The actinorhodin minimal polyketide synthase acyl carrier protein of actinomycetes poses a problem of mixed chemistry: at the site considered here, glutamates lie among leucines and alanines, so a binder must cover nonpolar surface while accommodating negative charge. The binder is a nanobody, and each chain is numbered sequentially. All structures and effects described are predictions from modelling, and none has been checked by experiment.

Target sequence: MNITVDEIRRVIVASAGASESGVSDADFADTTFDALGYESLALMETATAIESEFGVLIPDELLFNARTPRELAELVRSAKEAAAA

Starting nanobody, the first running best: EVQLLESGGGEVQPGGSLRLSCAASGFTFSKHLMSWYRQAPGKQREWVSIIVSETLTFYAESVKGRFTISRDNAKNTLYLQMSSLRAEDTAVYYCARYNLEPDARDEDGQLYWGQGTLVTVKP

This is the structural model for those sequences.
């Protein structure tokens, strides 16, 4: 299964609500979580949902280094691939 | 068995450069997230850098712009190129591989560690 930015969007919206930043869907992937209006607590809740749904553990230090949805999607995908190896 | 062996440490003057290497065996190197940590005497271990993929790397704020993480999957080797070294970079540097499996519930963020290589930046 390929973890995509669209799946990250779905999970973060379910966990923390839609962004009120006005950023378009096209720009979402490369806009920082800070600019999207998502705080650390929202990202931690999102990580919990990711762990439950995708079966992968994301340590906090890795989570907070992923500053955009694209980076988080790549981190989750790479962690999932490593766990399966 | 997972084995990680760091090398390349030594003494260097402030502003100098070193390249650390980590030889890996016992796992499919190319599929795993690899990282560097360091521990200064009397201090807690701290994260330095991670390579997530060929195009995604992260660095601690204290080393951004000075350190570069890379890997050579054909040689099963992780690298840390350090430049503009400062006295506060003095530490034992460790190569690490995360254990991110869902069933690794014994410890979140469990890591496999190397023996470490000492970097001393003279004051």
């Amino acid at each position: 299964m390929n973890i995509t930015v669209d799946e990250i969007r779905r999970v973060i919206v379910a966990s923390a609500g839609a962004s009120e930043s006005g950023v378009s869907d096209a720009d979402f992937a490369d806009t920082t979580f800070d600019a999207l209006g998502y705080e650390s607590l929202a990202l931690m809740e999102t990580a919990t949902a990711i762990e439950s749904e995708f079966g992968v553990l994301i340590p906090d230090e890795l989570l907070f280094n992923a500053r955009t949805p694209r980076e988080l999607a790549e981190l989750v995908r790479s962690a999932k691939e490593a766990a399966a190896a | 068995e997972v084995q990680l062996l760091e090398s390349g440490g030594g003494e260097v003057q402030p502003g100098g450069s070193l390249r650390l290497s980590c030889a890996a065996s016992g796992f499919t190197f190319s599929k795993h997230l690899m990282s560097w940590y360091r521990q200064a005497p009397g201090k807690q271990r701290e994260w330095v850098s991670i390579i997530v993929s060929e195009t995604l790397t992260f660095y601690a704020e204290s080393v951004k712009g000075r350190f570069t993480i890379s890997r050579d999957n054909a040689k099963n080797t992780l690298y840390l190129q350090m430049s503009s070294l400062r006295a506060e970079d003095t530490a034992v540097y460790y190569c690490a591989r995360y254990n991110l499996e869902p069933d690794a519930r014994d410890e979140d963020g469990q890591l496999y560690w190397g023996q470490g290589t000492l970097v001393t930046v003279k004051p």

In silico, the affinity of p.Ile50Leu + p.Phe58Asn + p.Glu101Phe declines sharply relative to the running best. Originally, CDR2 Ile50 meets target Leu62, CDR2 Phe58 covers target Asn65, Ala66 and Glu71, and CDR3 Glu101 rests against target Ala83. The variant cannot be placed reliably, so lost nonpolar cover at position 58 is only one possible cause.

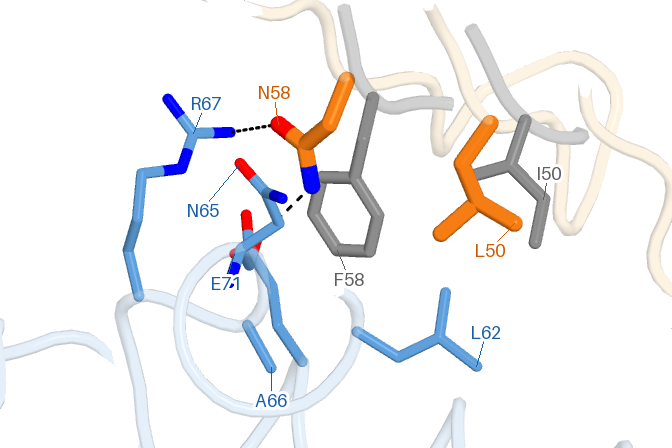
Mutations p.Phe58Asn and p.Ile50Leu (old side chains gray, new orange) with target Leu62, Asn65, Ala66 and Glu71 (blue). Dashes in these pictures mark polar contacts in a single prediction; only those that persist from model to model count as bonds in the text.

The p.Gln110Arg variant is expected to keep roughly the affinity of the running best and is not adopted. Neither side chain at this CDR3 position holds a lasting contact, so the added charge apparently finds no partner.

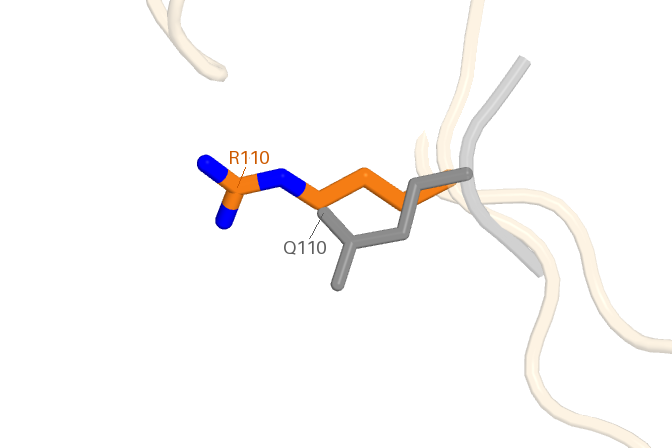
Mutation p.Gln110Arg, with no target residue near enough to draw.

With p.Val52Trp + p.Leu56Lys + p.Leu100Val introduced, predicted affinity falls steeply. Beforehand, CDR2 Val52 touches target Leu75, CDR2 Leu56 lies along target Glu71 and Glu74, and CDR3 Leu100 meets target Pro59 and Ala79. No dependable complex emerges; tryptophan may crowd the helix, but the mutations cannot be separated.

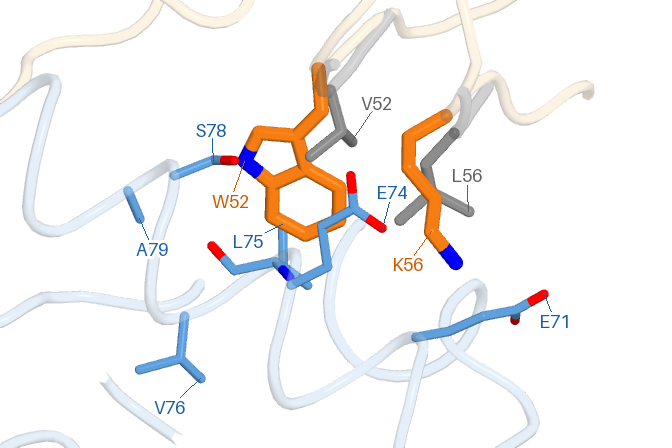
Mutations p.Val52Trp and p.Leu56Lys, overlaid on the earlier pose, with target Glu71, Glu74 and Leu75.

Mutant p.Leu33His shows greatly diminished computed binding. CDR1 Leu33 sits against target Ser78, whereas histidine leaves the binding mode unresolved. A polar aromatic ring probably fits this spot less well than an aliphatic group.

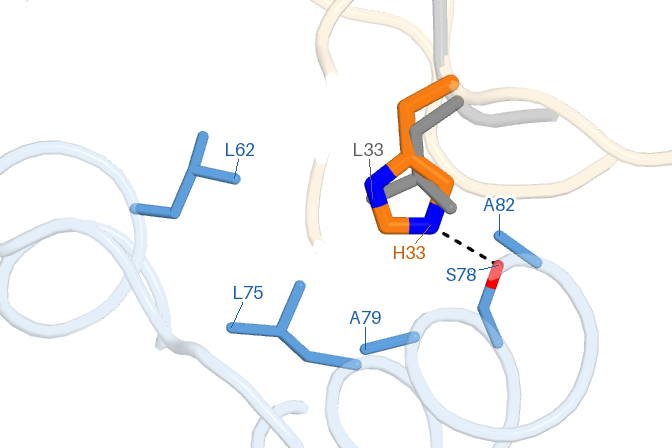
Mutation p.Leu33His with target Leu75, Ser78 and Ala79.

Relative to the running best, p.His32Tyr makes the modelled interaction much weaker. CDR1 His32 rests on target Ala82, and the variant has no trustworthy placement. The longer tyrosine may lack room against the helix.

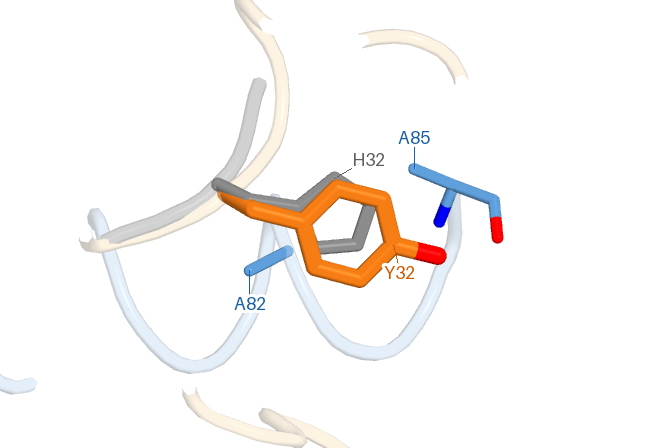
Mutation p.His32Tyr, overlaid on the earlier pose, with target Ala82 and Ala85.

In silico, p.Lys31Thr + p.Tyr98Val + p.Asp108Ala lowers affinity. CDR1 Thr31 still meets target Ala85 but loses lysine's salt bridge to target Glu81. In CDR3, Val98 gives up tyrosine's packing against target Pro59 and Leu62 and its hydrogen bond to target Glu61, while Ala108 loses a marginal contact with target Leu57. Binder His32 also leaves target Ala82. These losses apparently outweigh the gains, which include a salt bridge from binder Arg105 to target Glu51.

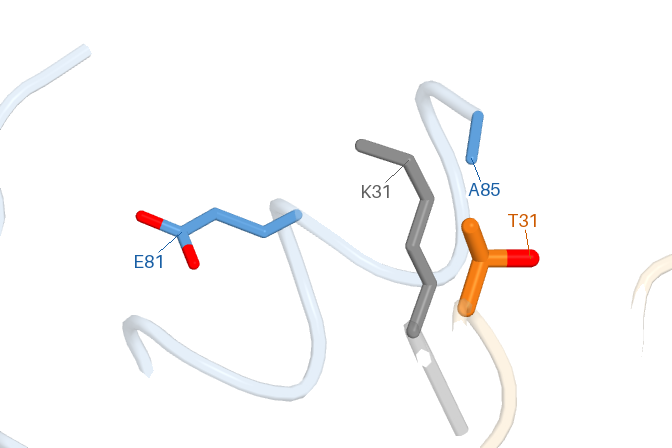
Mutation p.Lys31Thr with target Glu81 and Ala85.

The p.Glu101Val variant is predicted to retain about the same affinity, and the starting design remains the running best. Valine meets target Ala83 as glutamate does, suggesting that this contact needs no charge. A new contact between binder Pro102 and target Val56 brings no evident benefit.

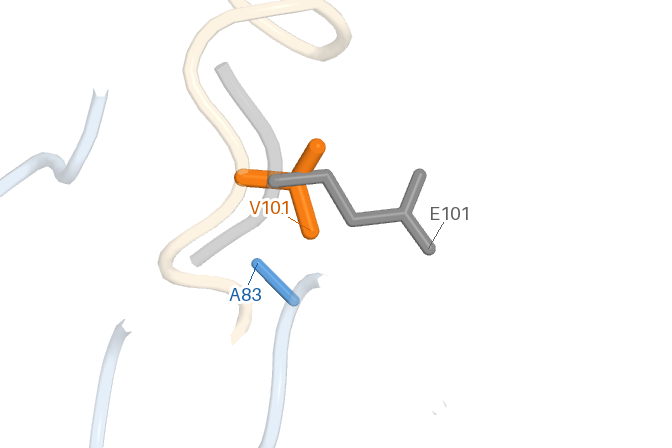
Mutation p.Glu101Val with target Ala83.

With p.Leu33Pro + p.Leu100Trp + p.Gln110Arg introduced, predicted affinity rises, and all three are carried forward. Binder Pro33 preserves the contact with target Ser78. Binder Trp100 keeps target Pro59 and Ala79, adds target Ile58 and Leu62, and forms a main-chain hydrogen bond with target Leu57, against which binder Arg110 now lies. Framework Trp47 gains target Glu61 and Leu62, and binder Arg105 pairs with target Glu51. The broad indole plausibly covers this nonpolar patch better than leucine, although its share is not isolated.

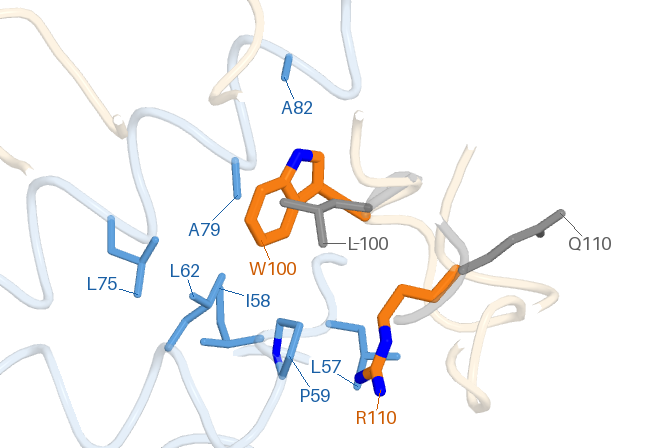
Mutations p.Leu100Trp and p.Gln110Arg with target Leu57, Ile58, Pro59, Leu62 and Ala79.

Mutant p.Phe58Thr has severely reduced predicted binding. The phenyl ring spans target Asn65, Ala66 and Glu71, and with threonine no convincing complex forms. A short, polar, beta-branched side chain seems unable to cover this surface.

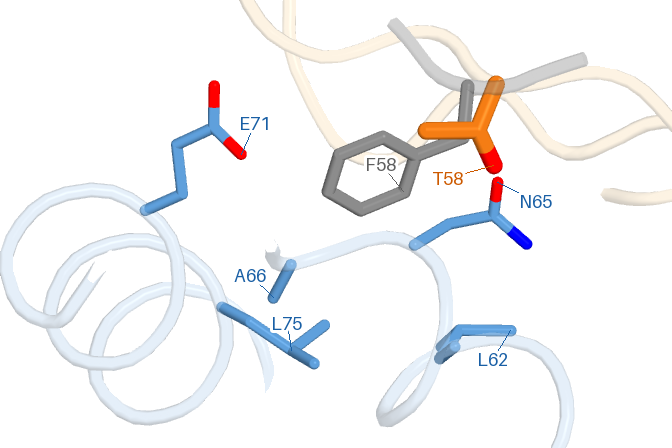
Mutation p.Phe58Thr with target Asn65, Ala66 and Glu71.

Relative to the running best, p.Val52Ile + p.Trp100Leu + p.Glu101Gly makes the computed interaction far weaker. Binder Ile52 still meets target Leu75, and position 101 remains peripheral. Binder Leu100 retains the main-chain hydrogen bond but loses target Ile58 and Leu62, while binder Pro33, Trp47 and Pro102 also shed contacts. This fits a role for the indole, though glycine may also loosen CDR3.

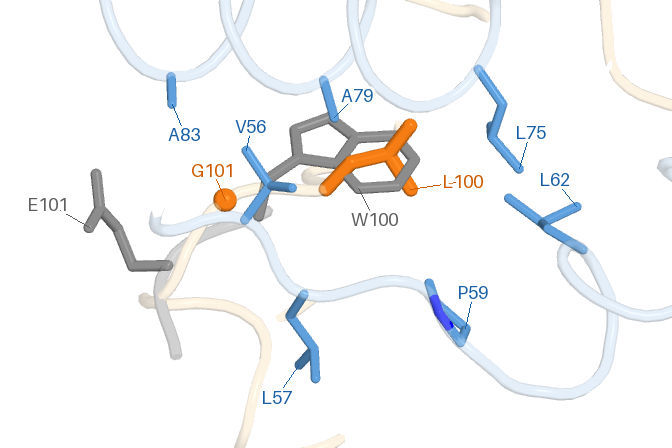
Mutations p.Trp100Leu and p.Glu101Gly with target Leu57, Pro59, Leu62, Ala79 and Ala83.

In silico, the affinity of p.Glu101Leu improves, making it the running best. Like glutamate, leucine only grazes target Gly55 and Ala83, and it also brushes target Leu57. Elsewhere, CDR2 Thr55 gains a hydrogen bond to target Glu74. Removing a negative charge near an acidic target may help, but valine brought no gain in the starting background, and the local contacts do not explain the result.

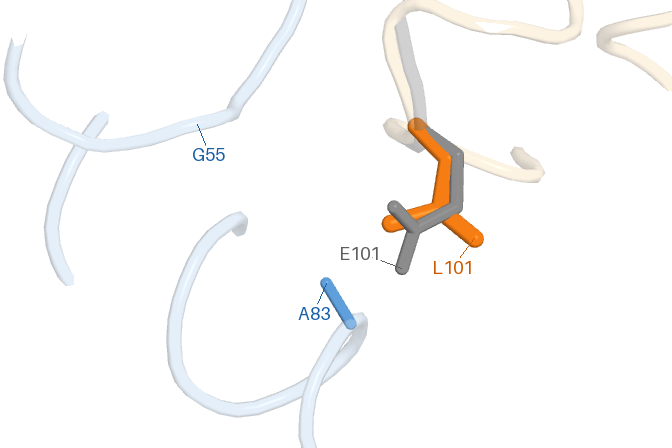
Mutation p.Glu101Leu with target Gly55 and Ala83.

The p.Val52Gly + p.Thr55Arg + p.Leu56Tyr variant is expected to lose affinity. In CDR2, Gly52 no longer reaches target Leu75, Arg55 loses threonine's hydrogen bond to target Glu74 without forming a salt bridge, and Tyr56 keeps target Glu74 but not Glu71. Binder Ser53 also loses its hydrogen bond to target Glu74, suggesting a looser fit along this helix.

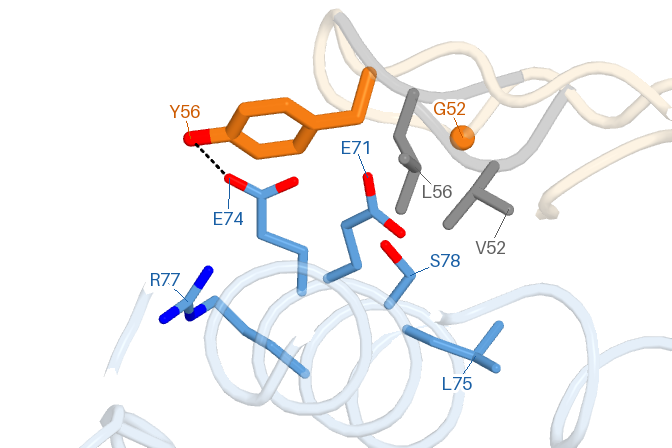
Mutations p.Leu56Tyr and p.Val52Gly with target Glu71, Glu74 and Leu75.

With p.Lys31Ser + p.Ile50Leu + p.Arg110Ile introduced, modelled affinity falls. Binder Ser31 merely skims the target, including Ala85, where lysine rested, and binder Ile110 loses arginine's contacts with target Leu57 and Pro59. Binder Leu50 still meets target Leu62, so shorter reach at positions 31 and 110 is a plausible cause, as is the lost bond from binder Thr55 to target Glu74.

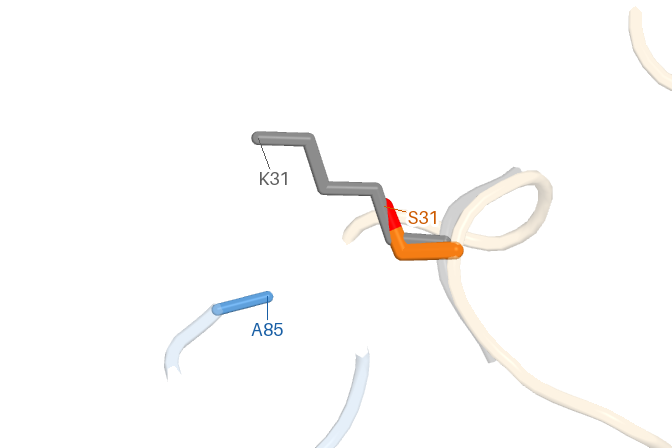
Mutation p.Lys31Ser with target Ala85.

Mutant p.Phe58Leu shows enhanced predicted binding and becomes the running best. Leucine keeps target Ala66 but gives up target Asn65 and Glu71. Meanwhile, framework Tyr37 settles against target Glu61, and binder Val52 and Ser53 against target Glu74. Leucine may let neighbouring residues approach more closely while supplying nonpolar reach that threonine lacks.

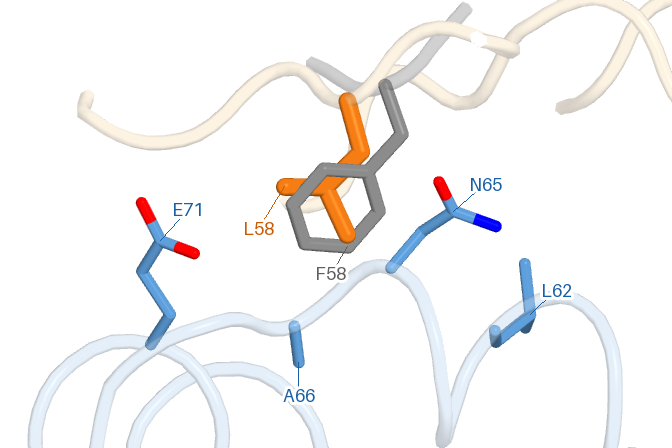
Mutation p.Phe58Leu with target Asn65, Ala66 and Glu71.

Relative to the running best, p.Leu56Lys + p.Tyr59Gly + p.Tyr98Thr makes the predicted interaction much weaker. The mutations replace binder Leu56 on target Glu71 and Glu74, binder Tyr59 at the edge of target Asn65, and binder Tyr98 on target Pro59 and Leu62. The variant's placement is uncertain, but a complementary charge apparently cannot offset the removal of these packing groups.

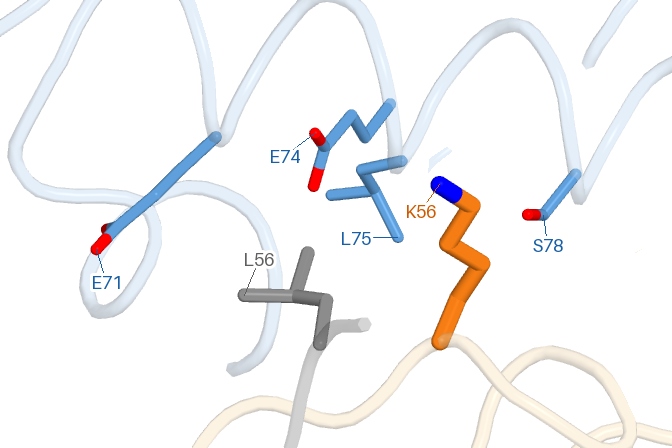
Mutation p.Leu56Lys with target Glu71 and Glu74.

In silico, the affinity of p.Leu58Ile + p.Tyr98Val + p.Arg110Val drops far below that of the running best. The original side chains meet target Ala66, target Pro59 and Leu62, and target Leu57, respectively. Their beta-branched replacements may lack the shape or length required, though no reliable structure is available to show this.

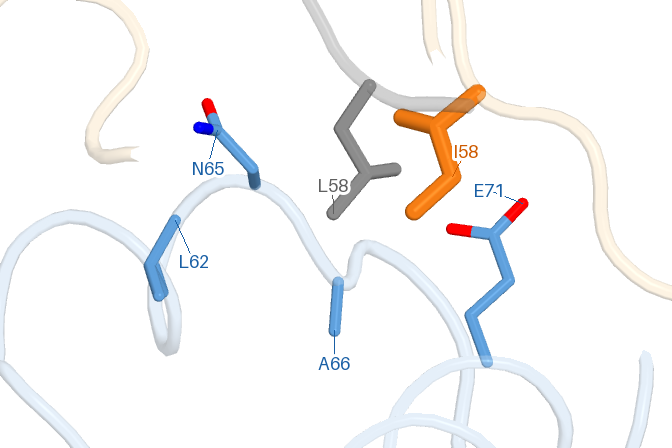
Mutation p.Leu58Ile with target Leu62, Asn65 and Ala66.

The p.Ile50Met + p.Leu58Ser + p.Trp100Val variant is predicted to lose much affinity. Binder Met50 keeps target Leu62 and adds target Asn65, while binder Ser58 trades target Ala66 for a hydrogen bond to that asparagine. Binder Val100 retains the main-chain bond and target Ala79, but shifts from target Ile58, Pro59 and Leu62 to target Ala82 and Ala83. The new contacts seem a poor exchange for the nonpolar cover lost.

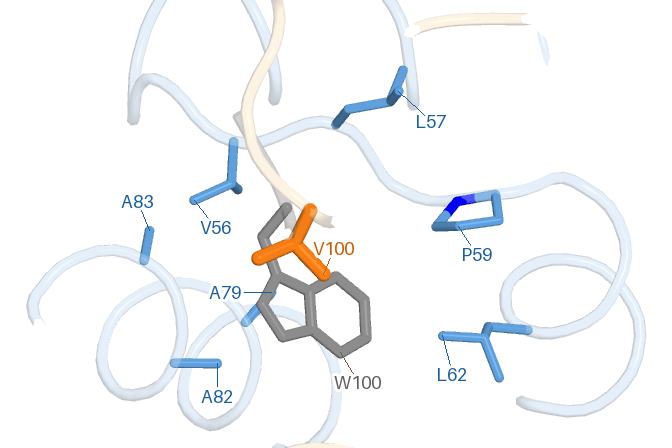
Mutation p.Trp100Val with target Leu57, Pro59, Leu62, Ala79, Ala82 and Ala83.

The best design overall carries p.Leu33Pro + p.Phe58Leu + p.Leu100Trp + p.Glu101Leu + p.Gln110Arg. Its interface is modelled with confidence, and it is predicted to bind far better than the starting nanobody.

Final sequence: EVQLLESGGGEVQPGGSLRLSCAASGFTFSKHPMSWYRQAPGKQREWVSIIVSETLTLYAESVKGRFTISRDNAKNTLYLQMSSLRAEDTAVYYCARYNWLPDARDEDGRLYWGQGTLVTVKP

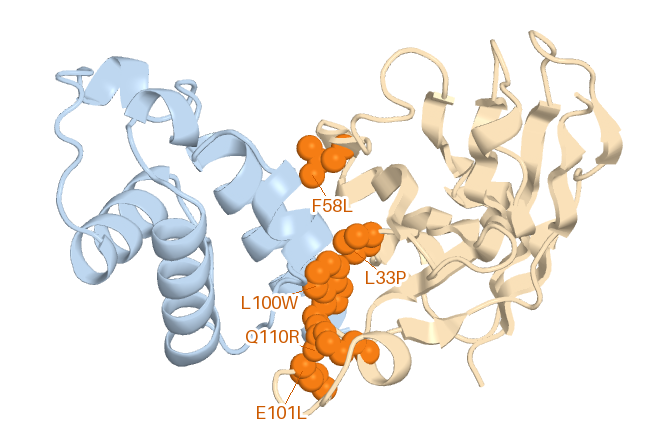
The final complex, with the target pale blue, the binder pale orange and the changed side chains as orange spheres.

The predictions favor a binder that covers the nonpolar patch around target Ile58, Pro59, Leu62 and Ala79 with large aromatics, here Trp100 and Tyr98, supported by binder Trp47, Ile50 and the long Arg110. Evidence for the CDR3 residues comes from combined mutations, and Arg110 alone changes little. Single mutations support leucine at binder position 58 against target Ala66, leucine over glutamate at 101, and histidine over tyrosine at 32. Binder position 33 accepts aliphatic leucine or proline. Target Glu61 and Glu74 are met by neutral hydrogen-bond donors, binder Tyr37 and Ser53, while binder Val52 and Leu56 lie along the helix bearing target Glu74 and Leu75.

The predictions most clearly disfavor threonine at binder position 58, histidine at 33 and tyrosine at 32. With less certainty, since these mutations never appear alone, they argue against shrinking binder positions 31, 98, 100 or 110, and against placing positive charges at 55 or 56 simply because target glutamates lie nearby.